Refining a minibinder against bacterial AmmeMemoRadiSam system protein A

The target is AmmeMemoRadiSam system protein A, with the sequence: MPDFHLFLNDDEKKYLKELVTKSIADQFDGRDELPEAPKSEVLKRTLGAFVTLKIDGHLRGCIGNVQGTGQLFTTIWEMARAAAFHDPRFPALTREELDKVEVEISILGPIQECHSPHQIQVGVHGLIVSRGNKSGLLLPQVATENGWNSETFLAQTCAKAGLAADAWNKVGSTLFWFEAVVF

The starting minibinder is: EEFDILNAVIIIPPSDDGSPYFYLEKKKDGLLKYYKSNGSSGELYDEDKTFKSIDEFFKWKKEQ

Nothing here is measured: all structures and effects on binding are computed predictions.

The first variant, A8V+S41T, outperforms the starting design in silico and replaces it as the parent sequence, on which mutations are made. Binder Thr41 gains a backbone hydrogen bond to target Lys134, while Val8, like the alanine before it, only grazes the target. Binder Val9 also pairs its backbone with target Val66. Both new side chains are beta-branched and may favor an extended backbone, but their effects cannot be separated.

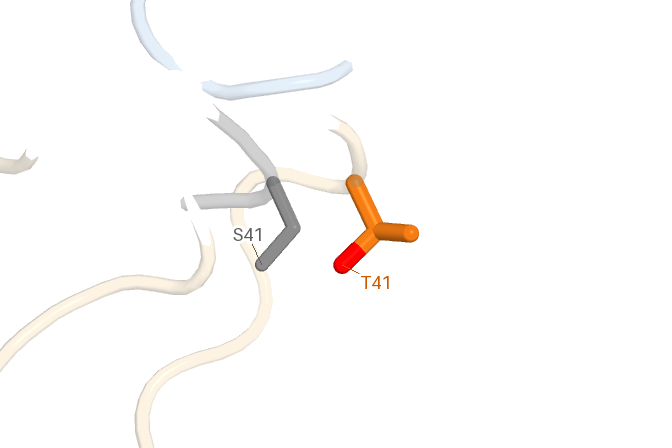
The S41T site, with the old side chain gray and the new one orange; target residues, blue in close-ups, are too distant to appear here. In every panel, a dashed line is a polar contact in that particular model; the description keeps to bonds found in a majority of the models.

With K62H, predicted affinity rises sharply, and the mutation is kept. Both side chains reach from the binder's helix to target His86. A compact, largely neutral ring may suit that neighbor better than a flexible cation, although the contacts, some of which disappear elsewhere, do not explain so large a gain.

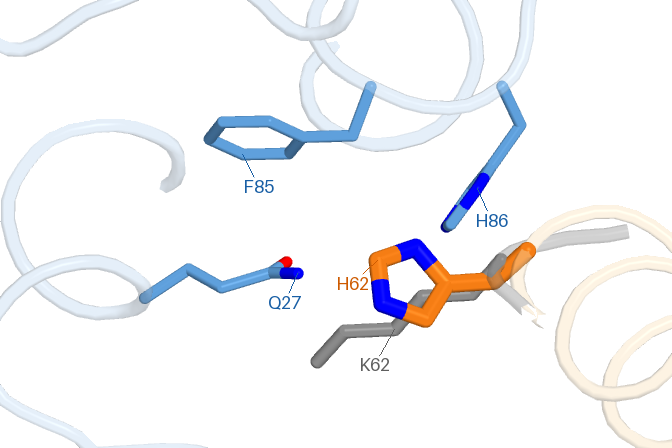
K62H beside target Gln27, Phe85 and His86.

I5D+I11H+S15Y+I54H is predicted to be very harmful, and the binder can no longer be placed reliably. In the parent sequence, Ile5 lies against target Ile128 and Phe176, and Ile11 against target Phe50 and Val66. Polar replacements plausibly spoil these hydrophobic contacts, but no single mutation can be blamed.

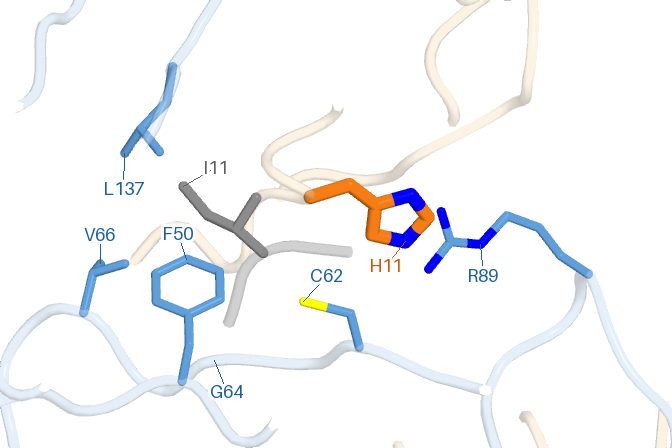
I11H overlaid on the parent's pose, near target Phe50, Val66 and Leu137.

L6K+S15Y leaves predicted affinity about level, so the parent sequence stays. Binder Lys6 preserves the leucine's contact with target Phe176, perhaps through its long aliphatic stem, and its backbone bond to target Gln67. In another binder loop, Tyr15 touches target Leu59, whereas serine touches target Arg89.

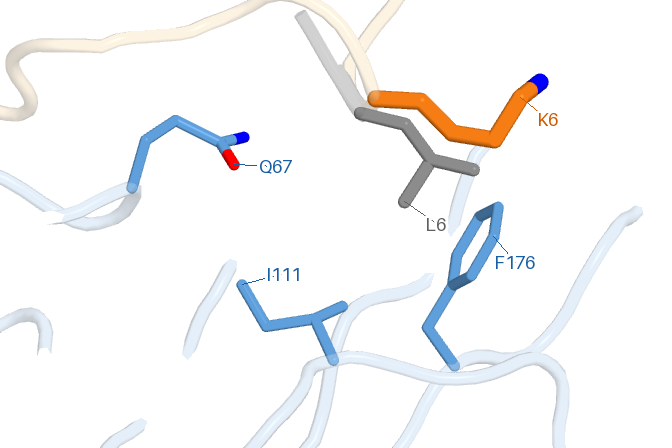
L6K with target Gln67, Ile111 and Phe176.

Under V8L+I11Y+S15E+S40Q, the modelled interaction gets much weaker. The new contacts look attractive: binder Leu8 pairs with the backbone of target Gln67, and binder Glu15 forms a salt bridge with target Arg89. However, binder Tyr11 gives up the isoleucine's contact with target Val66 and bonds to the backbone of target Leu137, a partner that binder Tyr21 loses. The larger ring may displace its neighbor, though it is not tested alone.

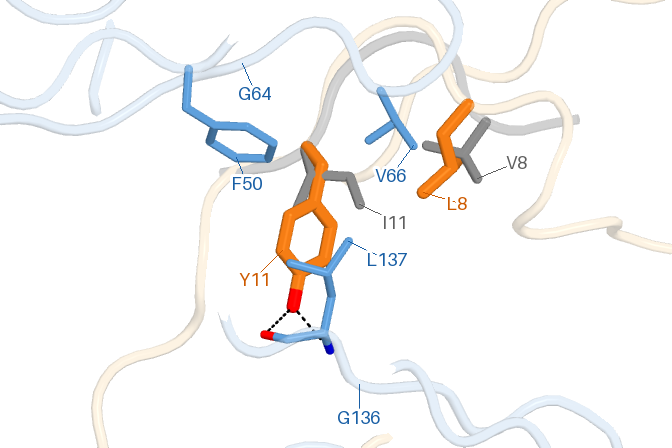
I11Y and V8L, with target Phe50, Val66, Gly136 and Leu137.

P13Y underperforms the parent sequence in silico. Binder Pro13, just beyond the first strand, rests on target Phe50 and Cys62. Tyrosine retains these contacts and extends to target Leu137, Leu138 and Leu139, but binder Tyr23 loses its bond to the backbone of target Ser135. Proline's small size and rigidity may be worth more than the added surface.

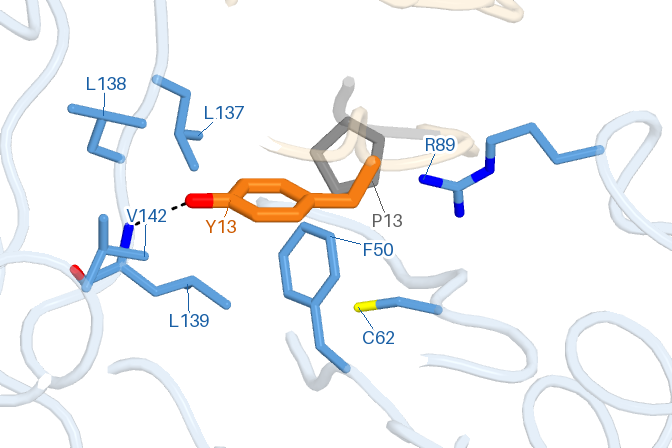
P13Y among target Phe50, Cys62, Arg89 and Leu139.

For I10E, the predicted effect is strongly negative, with no dependable binding geometry. Ile10, on the binder's first strand, covers target Asn65 and Met79. Glutamate there would probably have to shed water without finding a compensating charge.

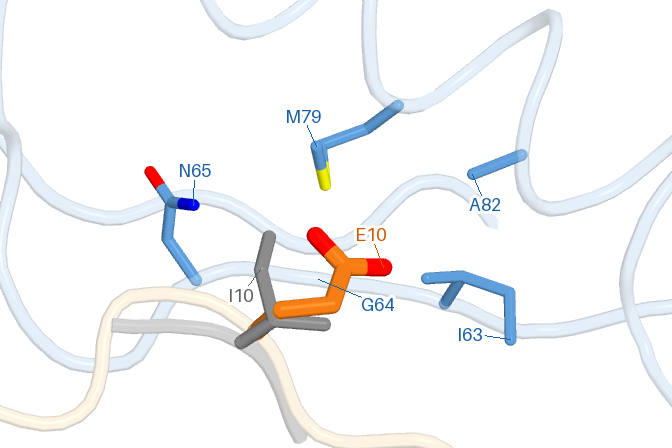
I10E near target Ile63, Asn65 and Met79.

G42Y makes predicted affinity fall steeply and leaves the binder's placement uncertain. Gly42, in the binder's fourth strand, skims target Asn133, Lys134, Ala161 and Gly162. There is probably no room for an aromatic ring, so even a residue making little contact can matter.

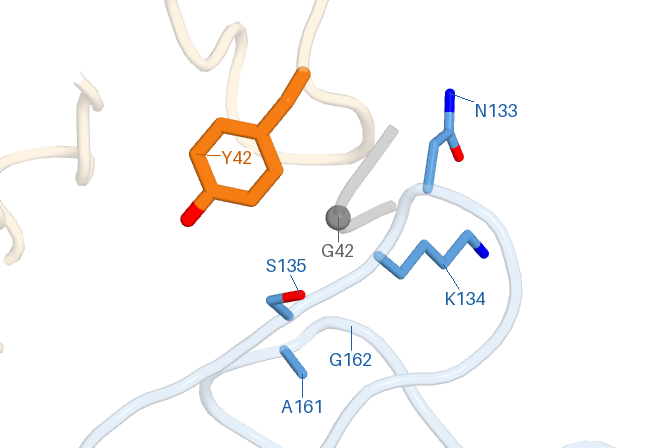
G42Y overlaid on the parent's pose, beside target Asn133, Lys134 and Gly162.

I10L+S15Y+S19G+K61I greatly outperforms the parent sequence in silico and takes its place. Where binder Ser15 touches target Arg89, Tyr15 settles among target Thr52, Lys54, Leu59, Leu139, Gln141 and Val142, hydrogen bonding to Glu104 and Glu145. Such a pocket suits a nonpolar ring with a polar tip. Binder Leu10 keeps target Met79 and trades Asn65 for Ile63, binder Ile61 keeps target Pro88, and binder Gly19 makes no lasting contact. Tyr15 changes the contacts most, yet it brings no gain alongside L6K, so its benefit may depend on the accompanying mutations.

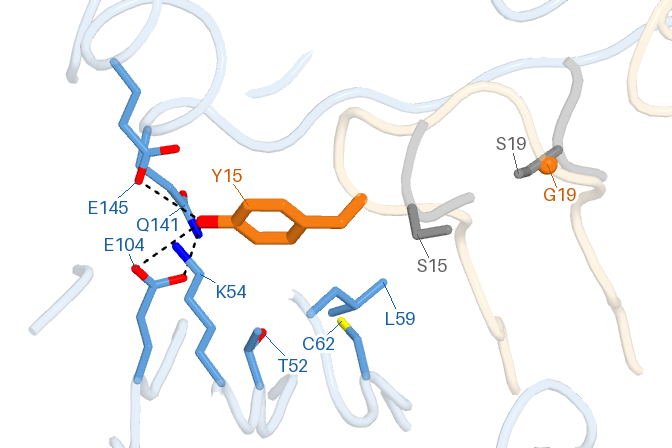
S15Y and S19G, with the old binder overlaid on the new pose, and target Lys54, Leu59, Glu104 and Glu145.

With V8A+Y15S+E47V+H62K, the modelled interaction gets far weaker. Binder Ser15 abandons the tyrosine's pocket for target Arg89. Binder Lys62 lacks the hydrogen bonds that His62 now makes to target His86 and the backbone of Phe85, and binder Ala8 loses the backbone bond to target Gln67. These reversions are likelier causes than E47V, which has no stable contact with the target.

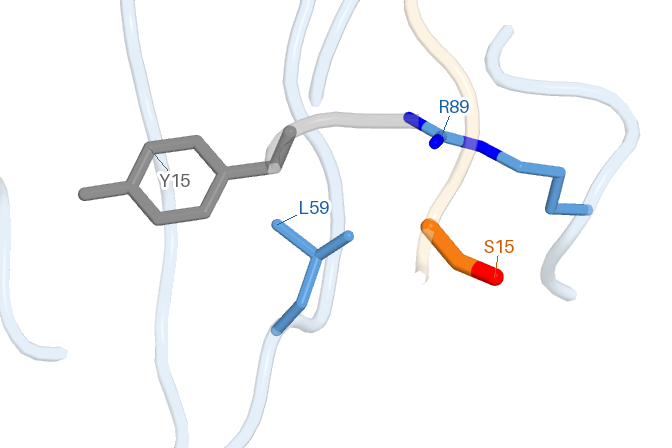
Y15S, with the old binder overlaid on the new pose, near target Leu59 and Arg89.

The predicted effect of D16G+G42P is strongly negative. Removing Asp16 from the binder's loop ends a close approach to the like charge of target Glu145, but sacrifices contact with target Val142 and a backbone bond to Lys160. Binder Pro42 brushes only target Asn133 and, lacking an amide hydrogen, may distort its strand. Either mutation could be responsible.

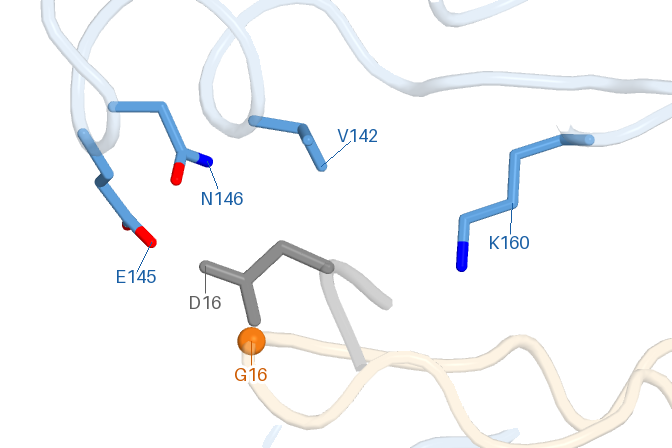
D16G with target Val142, Glu145, Asn146 and Lys160.

V9L+I61L is predicted to be harmless but offers no advantage, and is not kept. Binder Leu9 maintains the backbone pairing with target Val66 and adds contact with Asn65, while binder Leu61 still meets target Pro88. Similar aliphatic side chains appear interchangeable here, even though binder His62 loses its bond to target Phe85.

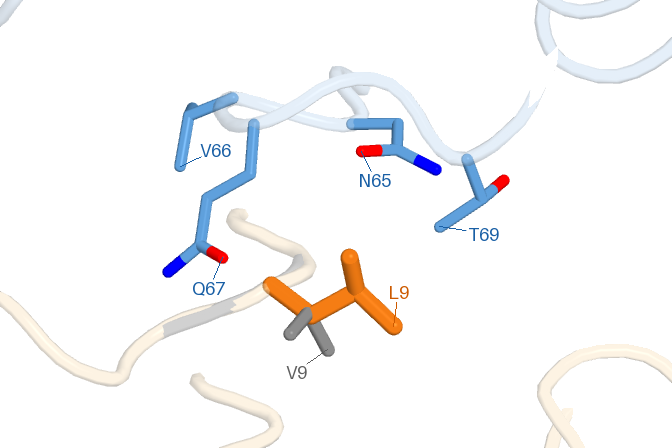
V9L beside target Asn65, Val66, Gln67 and Thr69.

When P13Y is made in the current parent sequence, predicted affinity falls again. Tyrosine once more reaches target Leu137 and Leu139, but this time binder Val8 and Val9 lose their backbone bonds to target Gln67 and Val66. In both backgrounds, local gains come with losses elsewhere, suggesting that the ring shifts the binder.

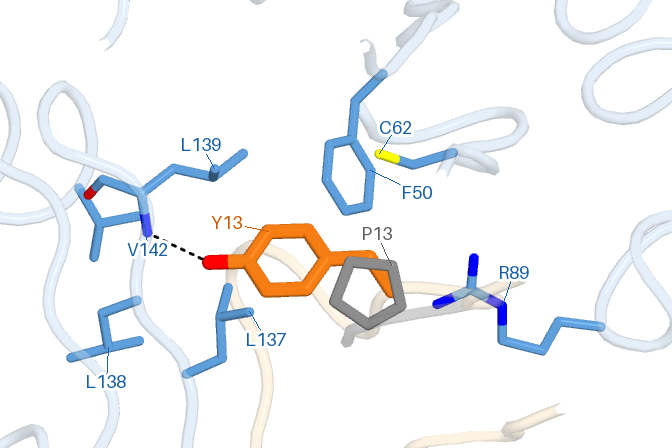
P13Y with target Phe50, Cys62, Leu137 and Leu139.

V8A+L44F underperforms badly in silico. Binder Ala8 loses the backbone bond to target Gln67, and neighboring binder Val9 comes unpaired from target Val66. On the binder's fourth strand, Phe44 loses the leucine's snug contact and backbone pairing with target Asn133. Separate anchors thus seem to loosen, and the blame cannot be divided.

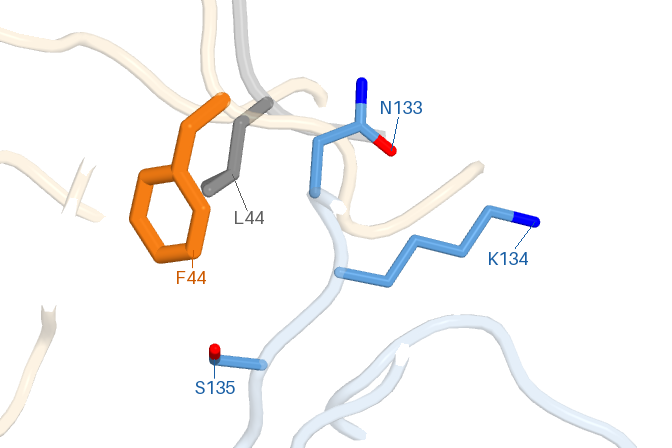
L44F near target Asn133, Lys134 and Ser135.

I5H+L10R+P13F+Y15E is predicted to be severely harmful, and no trustworthy complex emerges. Judging from the parent, binder Arg10 would bring charge against target Ile63 and Met79, and binder Glu15 would face the acidic target residues Glu104 and Glu145. Added polarity at binder position 5 and bulk at 13 may contribute too.

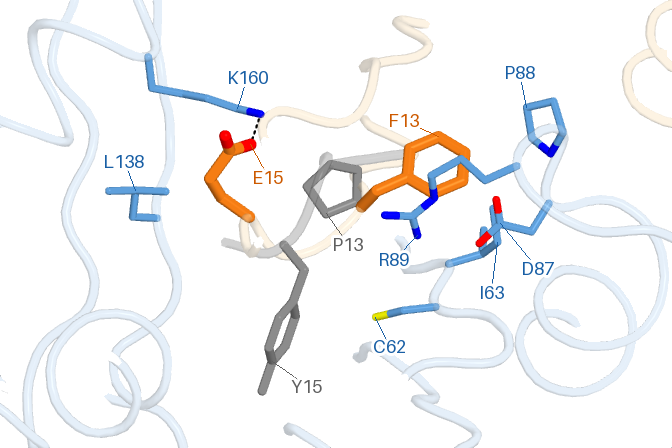
Y15E and P13F, with target Cys62, Pro88, Arg89 and Lys160.

I12Q makes the modelled interaction much weaker. Ile12, on the binder's first strand, sits against target Ile63 and Pro88. Glutamine retains these neighbors and adds a hydrogen bond to target Asp87, yet binder Val8 and Val9 lose their backbone bonds to the target. The branched, nonpolar isoleucine probably both matches this patch and steadies the strand.

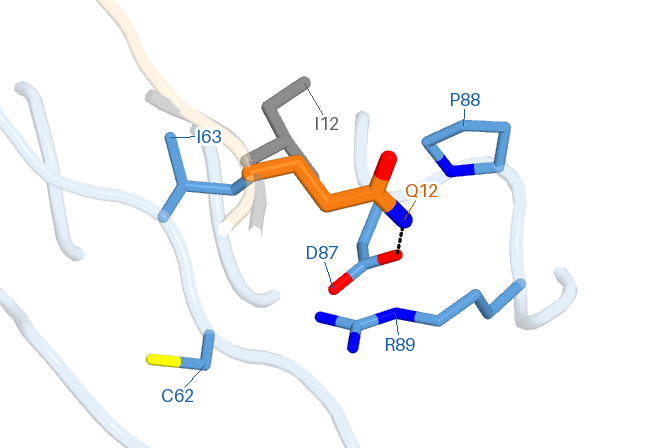
I12Q among target Ile63, Asp87, Pro88 and Arg89.

The best design carries A8V+I10L+S15Y+S19G+S41T+K61I+K62H and far outperforms the start in silico, with a confidently predicted interface. Its sequence is: EEFDILNVVLIIPPYDDGGPYFYLEKKKDGLLKYYKSNGSTGELYDEDKTFKSIDEFFKWIHEQ

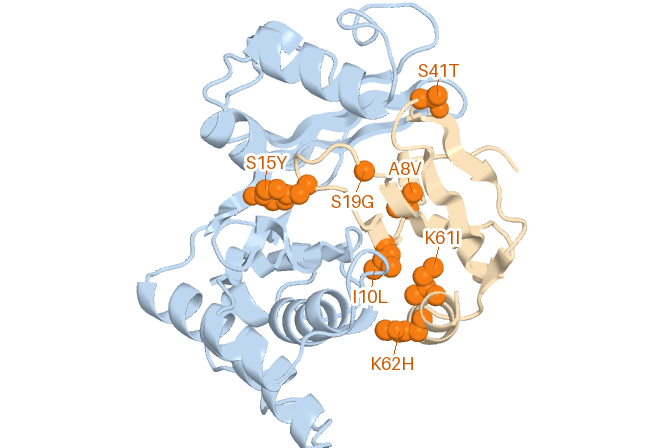
The final complex, with the target pale blue, the binder pale orange and side chains that differ from the start as orange spheres.

The predictions favor a binder strand that pairs with target Gly64 and Val66 and presents aliphatic side chains: Leu10 to target Ile63 and Met79, Ile11 to target Phe50, and Ile12 to target Pro88. The strand is best flanked by Val8 and a compact Pro13, with binder Ile5 covering target Ile128 and Phe176. Beyond it, the favored binder has Tyr15 in the pocket edged by target Glu104 and Glu145, His62 against target His86, and Thr41, Gly42 and Leu44 running along target Asn133 and Lys134. Binder positions 6, 9 and 61 tolerate the replacements tried.

The predictions argue against charge at binder position 10, polarity at 12, and aromatic bulk at 13 or 42. They also disfavor winning new local contacts at the cost of existing backbone hydrogen bonds between binder and target.